# A helical minibinder against an Acinetobacter protein tyrosine phosphatase family protein

Target sequence: MNELEYALSQIPYFDYVHERLFCSGQLTAENLEQIKAYGCSTIINLASSKAEMALRNEDQLCLDLDLNYIHIPLDNERPSANQAILVLELINHLVCEQIVWLHCADNRQCSVLMYLYRQYFMNIDMPTAQEYLHRIWEPDDTWTGLIHAVALQLQGRKATRELEQSLMQVRQFE

Starting binder sequence: RRRRNSPEARAARARFLRLYREKRGILAREREAFKARAPEFKSKEEFEREARELLSIIRDPIREIDELFVEYREIVA

Structure prediction before any mutation:
């Protein structure tokens, strides 16, 4: 592990998901510079800009570093399943070509999304995905409900993709 | 705001989990039924019709779980 990789691993609540996807708690300006130097192209921030730990002008700092900055605040008390799905689908698209850093304040929001991402986009079994989630926290009733709502929608999207692939195969032979 | 362990919150959790499992069952059952019938389809037109029917059947449970979650989170928040 080189000096830069070690520094990144020390970011509060750091979580390695795979070679192109990393999660953490709130980033500092120094963290953003290190993340850029590592080769990251996009920062996704799920935290409220009004959070106590929020980095002032994070968007401008990312712009100055030529990092894409995407801010999709998930309400801690009333999270949106549609926003969670948007983040998951966006990440899945982006990691095909680039390194993505996902963060919130203390990794609780990110860890719930990565619990779903590991199962539905990395085919990791539920017990293993749960171990990663429970290192951060055991989700409350609200976030457990979000998990179920998003999981069912992801299952529906998988069914749709499988059908569309089968339809393309039929049409190809005609 | 509602207390997390109130009788109302416990009832909401039980109801939401029951309905979630029911809707998950619909998706799983209908997908398996389609897979079992698919080798017997006689034409691409039949396959397309049956695929659209499956998508129509699973669309409602998916929409409904989001609506149920919105209601649920207001009770347990």
């Amino acid at each position: 592990m080189n000096e830069l990789e070690y520094a990144l691993s020390q970011i509060p609540y750091f979580d390695y998901v795979h070679e192109r996807l990393f999660c953490s708690g709130q980033l500092t300006a120094e963290n953003l510079e290190q993340i850029k130097a590592y080769g990251c192209s996009t920062i996704i921030n799920l935290a409220s800009s009004k959070a106590e730990m929020a980095l002032r002008n994070e968007d401008q700092l990312c712009l100055d570093l030529d990092l894409n900055y995407i801010h999709i605040p998930l309400d801690n008390e009333r999270p949106s399943a549609n926003q969670a799905i948007l983040v998951l689908e966006l990440i899945n698209h982006l990691v095909c070509e680039q390194i993505v850093w996902l963060h919130c304040a203390d990794n609780r929001q990110c860890s719930v999304l990565m619990y779903l991402y590991r199962q539905y986009f990395m085919n990791i079994d539920m017990p293993t995905a749960q171990e990663y989630l429970h290192r951060i926290w055991e989700p409350d009733d609200t976030w457990t409900g979000l998990i179920h709502a998003v999981a069912l929608q992801l299952q529906g999207r998988k069914a749709t993709r499988e059908l569309e692939q089968s339809l393309m195969q039929v049409r190809q032979f005609e | 705001r509602r207390r997390r362990n109130s009788p109302e919150a416990r009832a909401a959790r039980a109801r939401f989990l029951r309905l979630y499992r029911e809707k998950r069952g619909i998706l799983a059952r209908e997908r398996e039924a389609f897979k079992a019938r698919a080798p017997e389809f006689k034409s691409k037109e039949e396959f397309e019709r049956e695929a659209r029917e499956l998508l129509s059947i699973i669309r409602d449970p998916i929409r409904e779980i989001d609506e149920l979650f919105v209601e649920y989170r207001e009770i347990v928040a």

The site consists mainly of a long helical stretch of the target, from Asp141 to Leu167, and a neighbouring loop bearing Arg78 and Pro79. The 77-residue binder lays two helices along it, with hydrophobic contacts bordered by salt bridges.

All structures and effects on binding described here come from computation, not experiment. Each step edits the reference, the best design so far, and is compared with it.

## The two ends of the interface

Step 1 changes arginine 4 to alanine, arginine 24 to lysine, alanine 51 to leucine and tyrosine 72 to leucine. Both arginines only graze the target. Ala51 rests on target Leu167, while Tyr72 lies against target Asp141 and Gly145 and hydrogen-bonds to the Asp141 backbone. Predicted binding is far weaker, and no reliable pose emerges. Losing the tyrosine's hydrogen bond or crowding position 51 could each be responsible.

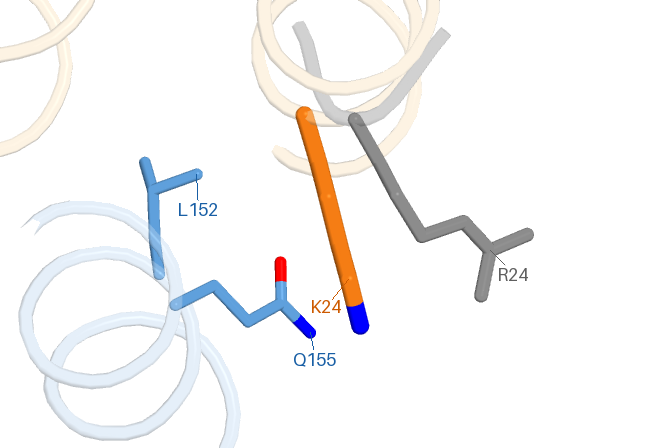
Arginine 24 to lysine near target Leu152 and Gln155, with the old side chain gray, the new one orange and target residues blue. The close-ups each come from a single predicted structure, whose polar contacts are dashed; the text counts only contacts that most of the models share.

Step 2 changes arginine 1 to glutamate and arginine 24 to tyrosine. Arg1 has no stable partner, and Arg24 brushes target Leu152 and Gln155. The variant is far inferior by the score. The binder shifts, leaving Tyr24 in faint contact with target Arg157, and binder Phe16, Leu27 and Lys44 lose contacts. The bulky ring may favor a poorer placement, although its effect is not isolated.

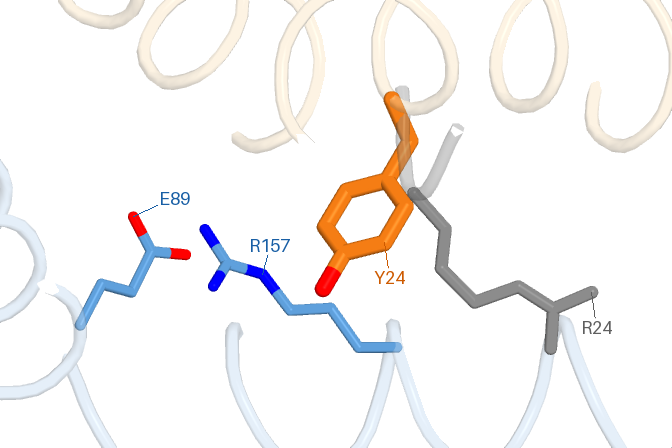
Arginine 24 to tyrosine, with target Glu89 and Arg157.

Step 3 changes asparagine 5 to glycine, arginine 24 to alanine, alanine 38 to leucine and lysine 44 to arginine. Of these, only Lys44 is firmly engaged, against target Val170 and Glu174. The set is predicted to be beneficial. Leu38 now reaches target Ser166, whereas Arg44 makes only glancing contacts. Elsewhere, binder Tyr20 gains a hydrogen bond to target Gln155 and Ala51 meets target Leu163, while Glu48 loses its salt bridge to target Arg171. The added packing and hydrogen bond plausibly outweigh the losses, but no single edit can be credited. All four enter the reference.

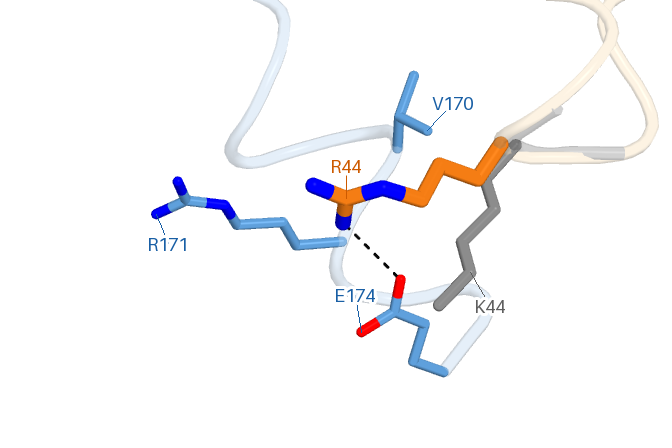
Lysine 44 to arginine, with target Val170, Arg171 and Glu174.

Step 4 changes arginine 4 to isoleucine and phenylalanine 41 to tyrosine, both in loops. In the current reference, Arg4 forms a salt bridge with target Asp141 and Phe41 skims target Phe173. Predicted binding is weaker. Neither new residue holds a contact, and binder Leu38 and Ala51 lose the packing gained in step 3. That loosening may matter as much as the missing charge.

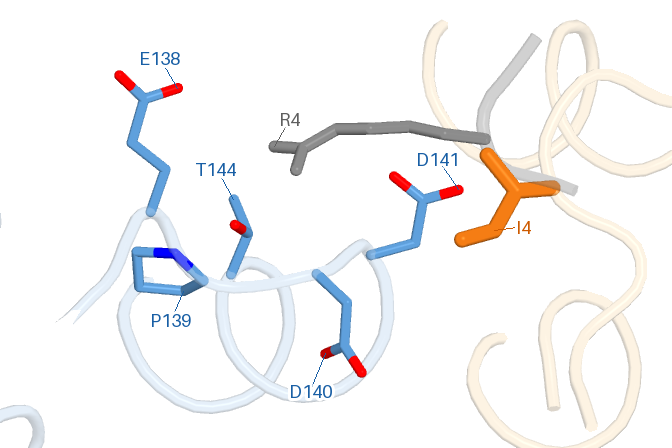
Arginine 4 to isoleucine, with target Asp140, Asp141 and Thr144.

## Around target Asp141, His148 and Leu152

Step 5 changes arginine 13 to asparagine, lysine 23 to glutamate, leucine 27 to isoleucine and arginine 73 to glutamine. Arg13 pairs with target Asp141, and Lys23 and Leu27 lean on target Leu152. Arg73 lies along target Arg78 and hydrogen-bonds to the adjoining Pro79 backbone. The combination is predicted to be strongly deleterious, and the binder cannot be placed with confidence. The shorter, neutral amides probably fail to replace the arginines' polar contacts, though the other edits may contribute.

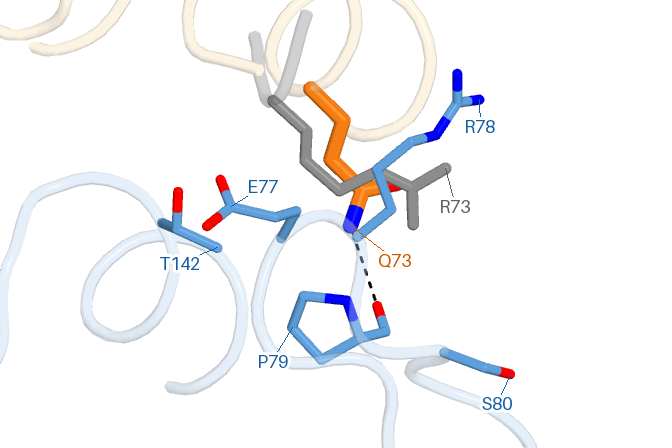
Arginine 73 to glutamine, with target Arg78, Pro79 and Thr142.

Step 6 changes arginine 4 to threonine and proline 61 to histidine. Arg4 pairs with target Asp141, and Pro61 just reaches target Leu152. The edits are predicted to be neutral and are not kept. Both new residues touch the target only lightly, while binder Ile58 gains packing against target Gly156 and Ala159. The Arg4 salt bridge thus appears dispensable, or at least replaceable by contacts elsewhere.

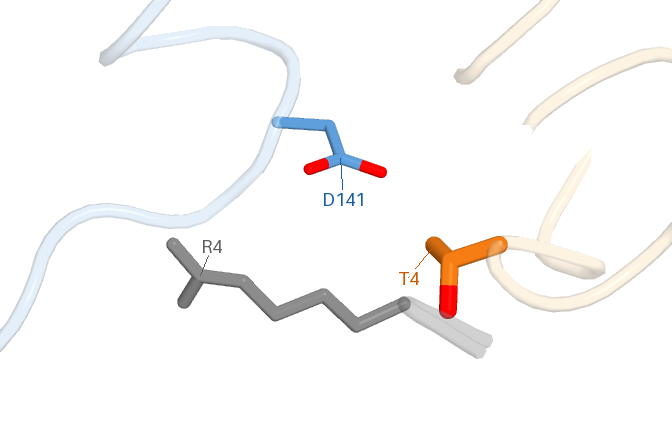
Arginine 4 to threonine, with target Asp141.

Step 7 changes leucine 17 to asparagine and tyrosine 20 to phenylalanine. Both helix 1 residues lie against target His148, and Tyr20 also contacts target Leu152 and hydrogen-bonds to target Gln155. By the score, this variant is inferior. Asn17 scarcely reaches the histidine, and Phe20 keeps that contact alone. Reduced hydrophobic cover and the missing hydroxyl are both likely costs.

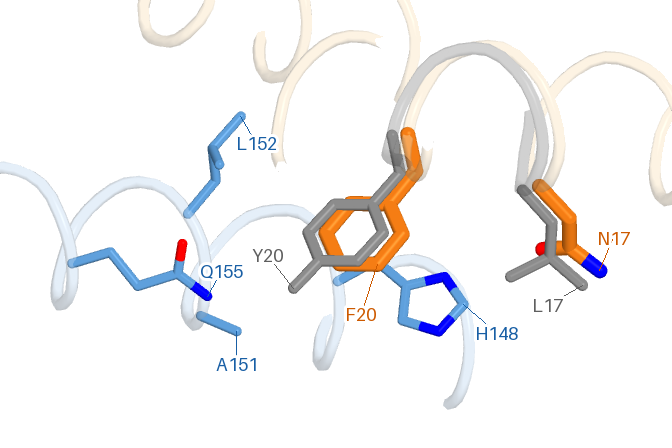
Tyrosine 20 to phenylalanine and leucine 17 to asparagine, with target His148, Leu152 and Gln155.

## The patch around target Gly145

Step 8 changes phenylalanine 41 to histidine and phenylalanine 69 to methionine. Phe41 grazes target Phe173, while Phe69, on helix 2, covers target Gly145, Leu146 and Ala149. Predicted binding is much weaker, with no dependable pose. Glycine and alanine leave a shallow hollow on a helix, which a flat ring probably fills better than a flexible methionine. The histidine may also play a part.

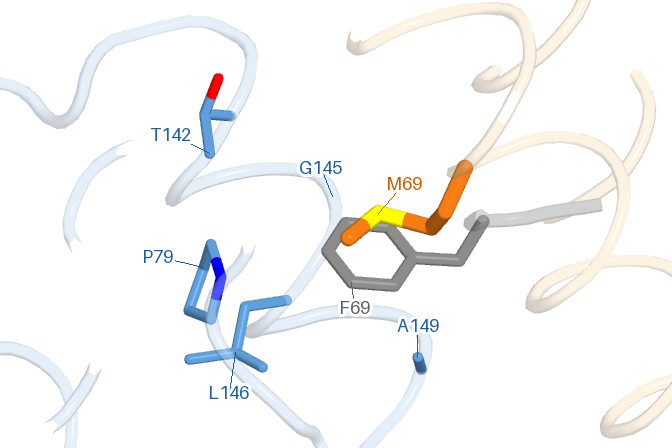
Phenylalanine 69 to methionine, with target Gly145, Leu146 and Ala149.

Step 9 changes phenylalanine 16 to serine, lysine 23 to arginine, leucine 54 to valine and phenylalanine 69 to methionine. Both phenylalanines meet target Gly145, Lys23 touches target Leu152, and Leu54 touches target Leu163. The result is far inferior by the score, and its placement is uncertain. Removing two rings from one patch is a plausible cause.

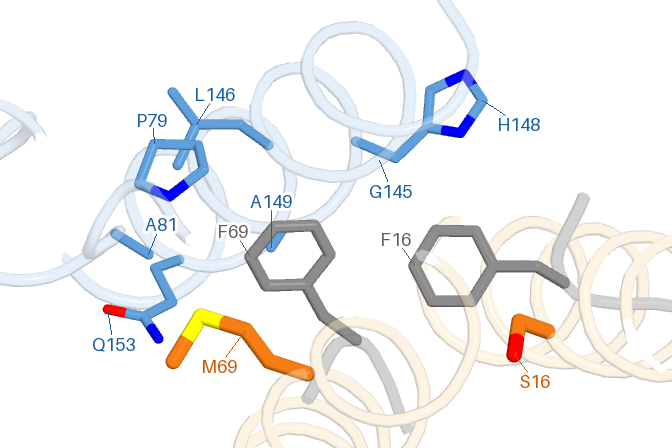
Phenylalanine 69 to methionine and phenylalanine 16 to serine, with target Gly145, His148 and Ala149.

Step 10 changes tyrosine 20 to alanine, arginine 31 to lysine, phenylalanine 69 to aspartate and glutamate 74 to lysine. The two rings cover the target helix around His148 and Gly145, while Arg31 and Glu74 form salt bridges with target Glu162 and Arg78, respectively. These edits are predicted to be highly deleterious and yield no credible complex. The likely liabilities are lost ring packing, a carboxylate on a nonpolar patch and a lysine facing an arginine.

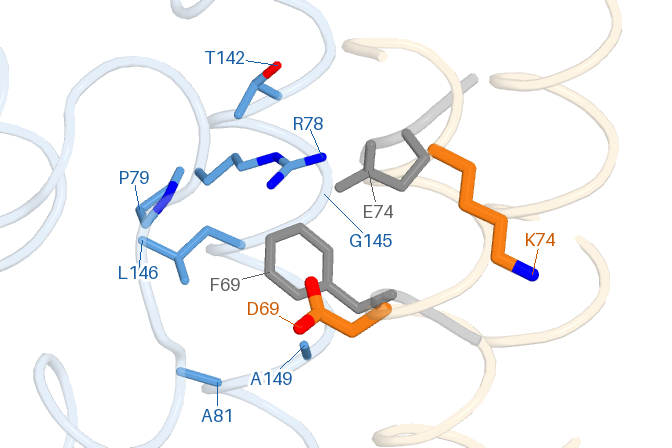
Phenylalanine 69 to aspartate and glutamate 74 to lysine, with target Arg78, Gly145 and Leu146.

Step 11 changes arginine 13 to asparagine, leucine 38 to tyrosine, proline 39 to histidine and tyrosine 72 to leucine. Arg13 and Tyr72 both engage target Asp141, Leu38 meets target Ser166, and Pro39 has no regular partner. Predicted binding is far weaker, and the pose is unresolved. The edits at 13 and 72 also appear in steps 5 and 1, respectively, which suggests without proving that their hold on the aspartate matters.

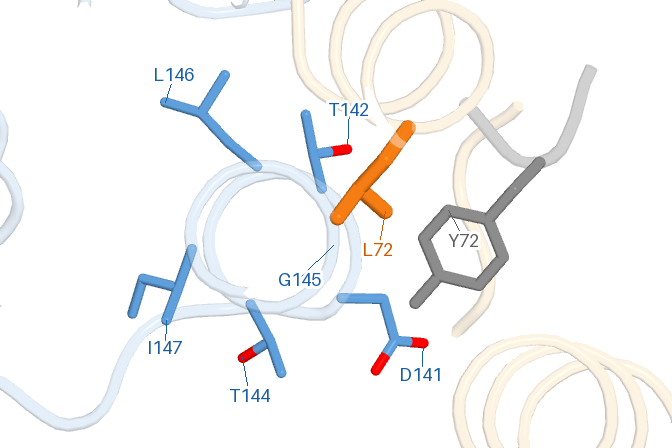
Tyrosine 72 to leucine, with target Asp141, Thr142 and Gly145.

## The target loop and the surroundings of target Leu152

Step 12 changes aspartate 66 to glutamate and alanine 77 to leucine. Asp66 brushes target Ala81 and Gln153, and the terminal Ala77 brushes target Thr142. Predicted binding is essentially unchanged, so the reference stands. Glu66 hydrogen-bonds to target Asn82, and Leu77 settles against target Glu77 and Arg78. These rim contacts may be too exposed or mobile to add much.

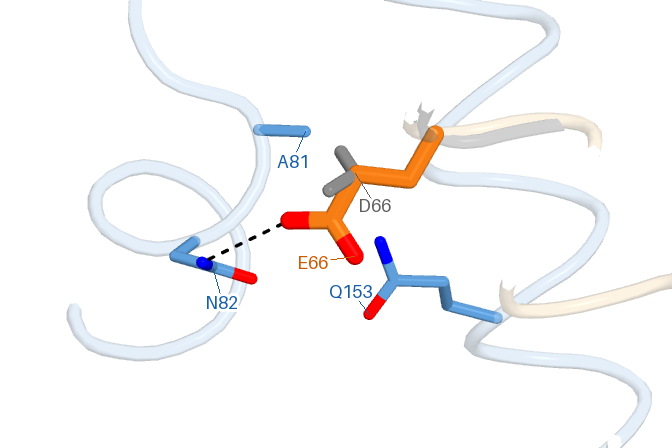
Aspartate 66 to glutamate, with target Ala81, Asn82 and Gln153.

Step 13 changes leucine 17 to asparagine and lysine 23 to tryptophan. The original residues rest on target His148 and Leu152, respectively. The pair is predicted to be deleterious. Asn17 hydrogen-bonds to the histidine and Trp23 keeps the leucine contact, but binder Phe16 and Leu27 lose packing. Taken with step 7, this suggests that position 17 prefers a hydrophobic side chain, although the asparagine is never tested alone.

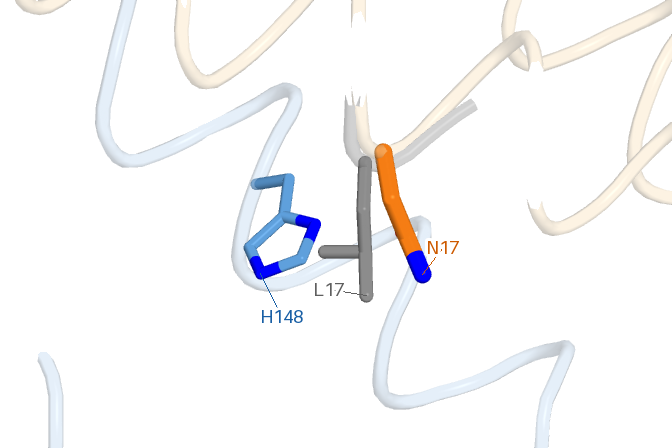
Leucine 17 to asparagine, with target His148.

Step 14 changes lysine 23 to phenylalanine and serine 43 to glycine. Lys23 lies on target Leu152, and Ser43 skims target Phe173. By the score, the variant is level with the reference, and it is not adopted. Phe23 meets the same leucine, while Gly43 grazes target Glu174. The ring apparently offers little beyond the lysine's aliphatic stem.

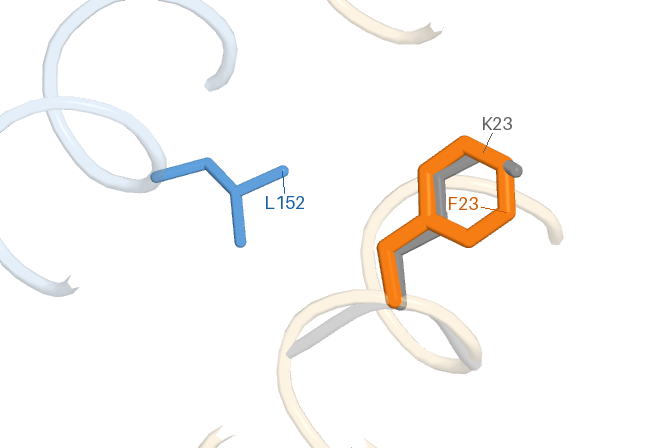
Lysine 23 to phenylalanine, with target Leu152.

Step 15 changes isoleucine 65 to leucine and phenylalanine 69 to tyrosine. Ile65 contacts target Ala149 and Leu152, and Phe69 covers target Gly145, Leu146 and Ala149. Predicted binding is stronger. Tyr69 preserves the ring's packing and adds a hydrogen bond to the backbone of target Pro79. Leu65 retains only target Leu152, which binder Ile62 now also reaches. A hydroxyl that ties the ring to the target loop is a plausible explanation, but the leucine's share cannot be separated. Both edits join the reference.

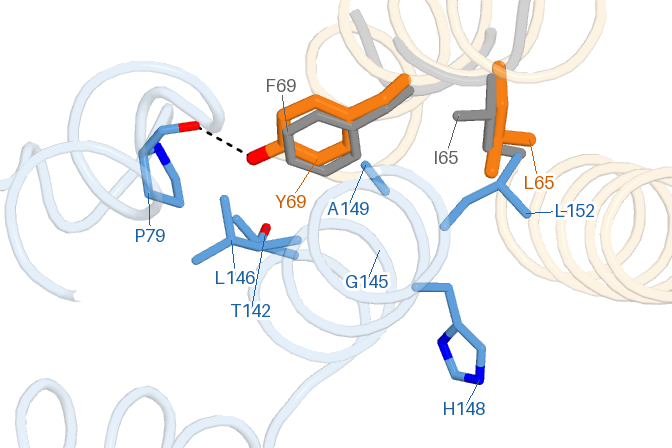
Phenylalanine 69 to tyrosine and isoleucine 65 to leucine, with target Pro79, Gly145, Ala149 and Leu152.

## Aromatic contacts along the target helix

Step 16 changes arginine 1 to glutamine, arginine 4 to methionine, tyrosine 20 to arginine and alanine 77 to glutamate. Arg1 and Ala77 make little or no contact, Arg4 now pairs with target Asp140, and Tyr20 spans target His148, Leu152 and Gln155. The variant is far inferior by the score and has no trustworthy pose. Losing Tyr20 is a likely cause, consistent with steps 7 and 10.

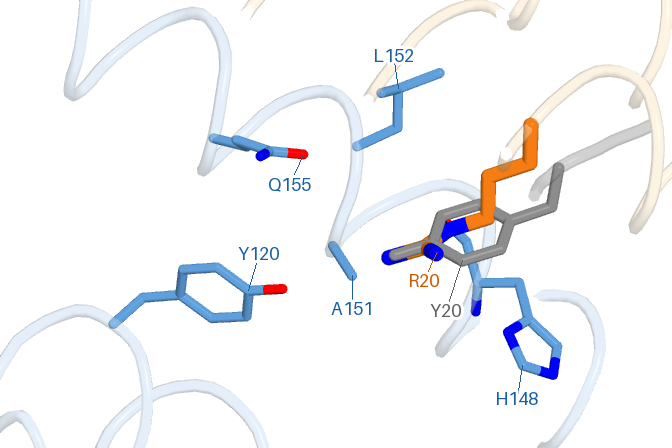
Tyrosine 20 to arginine, with target His148, Leu152 and Gln155.

Step 17 changes arginine 31 to valine, lysine 35 to phenylalanine, isoleucine 62 to leucine and tyrosine 69 to alanine. Arg31 pairs with target Glu162, which Lys35 also brushes. Ile62 meets target Leu152 and Gln153, and Tyr69 links the target's Gly145 patch to its loop. Predicted binding is much weaker, and no placement is convincing. Alanine presumably leaves the patch uncovered, and valine cannot form the salt bridge.

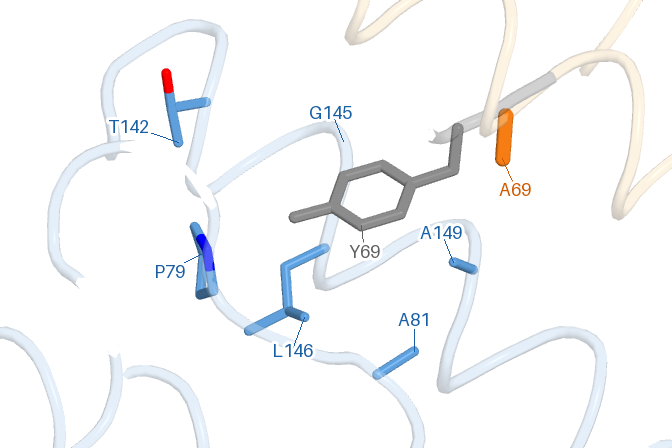
Tyrosine 69 to alanine, with target Pro79, Gly145, Leu146 and Ala149.

Step 18 changes lysine 23 to proline, arginine 44 to lysine, phenylalanine 47 to tyrosine and glutamate 74 to aspartate. Lys23 now only grazes target Leu152, Arg44 and Phe47 lie against target Leu167, and Glu74 pairs with target Arg78. The set is predicted to be strongly deleterious. With no reliable pose, contacts cannot explain the result, but a proline within helix 1 could well distort the scaffold.

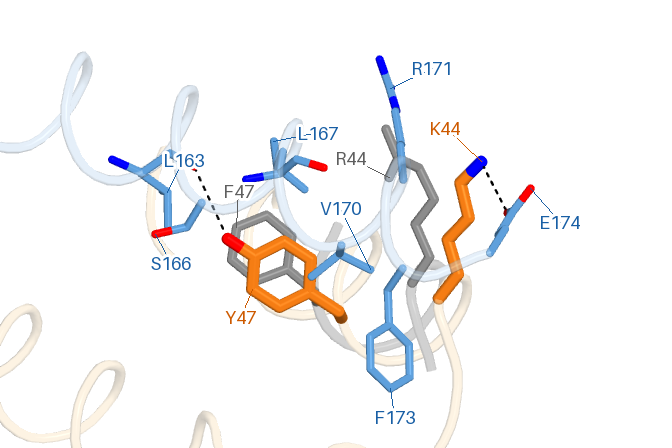
Phenylalanine 47 to tyrosine and arginine 44 to lysine, with target Ser166, Leu167 and Val170.

## The interface as a whole

The best design is that of step 15, which carries Gly5, Ala24, Leu38, Arg44, Leu65 and Tyr69. It is superior to the start by the score, and its interface is predicted with confidence.

Final binder sequence: RRRRGSPEARAARARFLRLYREKAGILAREREAFKARLPEFKSREEFEREARELLSIIRDPIRELDELYVEYREIVA

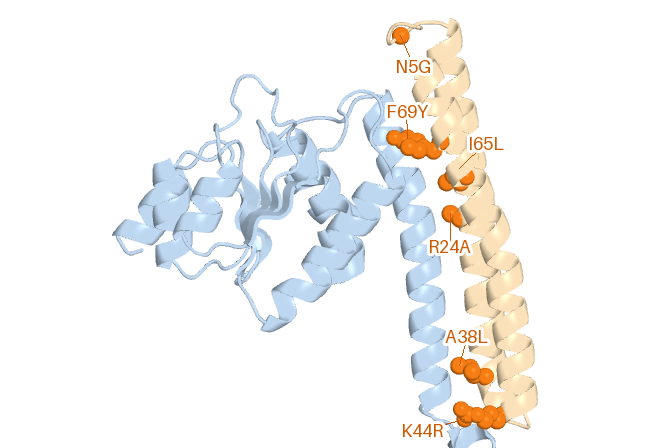
The final complex, with the target pale blue, the binder pale orange and side chains that differ from the start as orange spheres.

Because every step combines edits, preferences at single positions remain inferences. The predictions favor aromatic rings at binder positions 16, 69 and 72, over the shallow surface at target Gly145. Tyrosine suits positions where a hydrogen-bond partner is also in reach: 69 for the backbone of target Pro79, 72 for the backbone of target Asp141, and 20 for target Gln155.

Along the helix, they favor hydrophobic side chains: Leu17 on target His148; Leu27, Ile62 and Leu65 around target Leu152; and Phe34, Leu38, Phe47, Ala51, Leu54 and Leu55 over the target's stretch from Leu163 to Leu167. Complementary charges border this strip, with Arg13, Arg31 and Glu74 facing target Asp141, Glu162 and Arg78, while binder Arg73 hydrogen-bonds to the target loop.

The predictions disfavor designs that remove the central rings, make position 17 polar, disrupt those three salt bridges or put proline in the middle of helix 1. Added bulk at position 23 and extra rim contacts from positions 66 and 77 bring no predicted gain.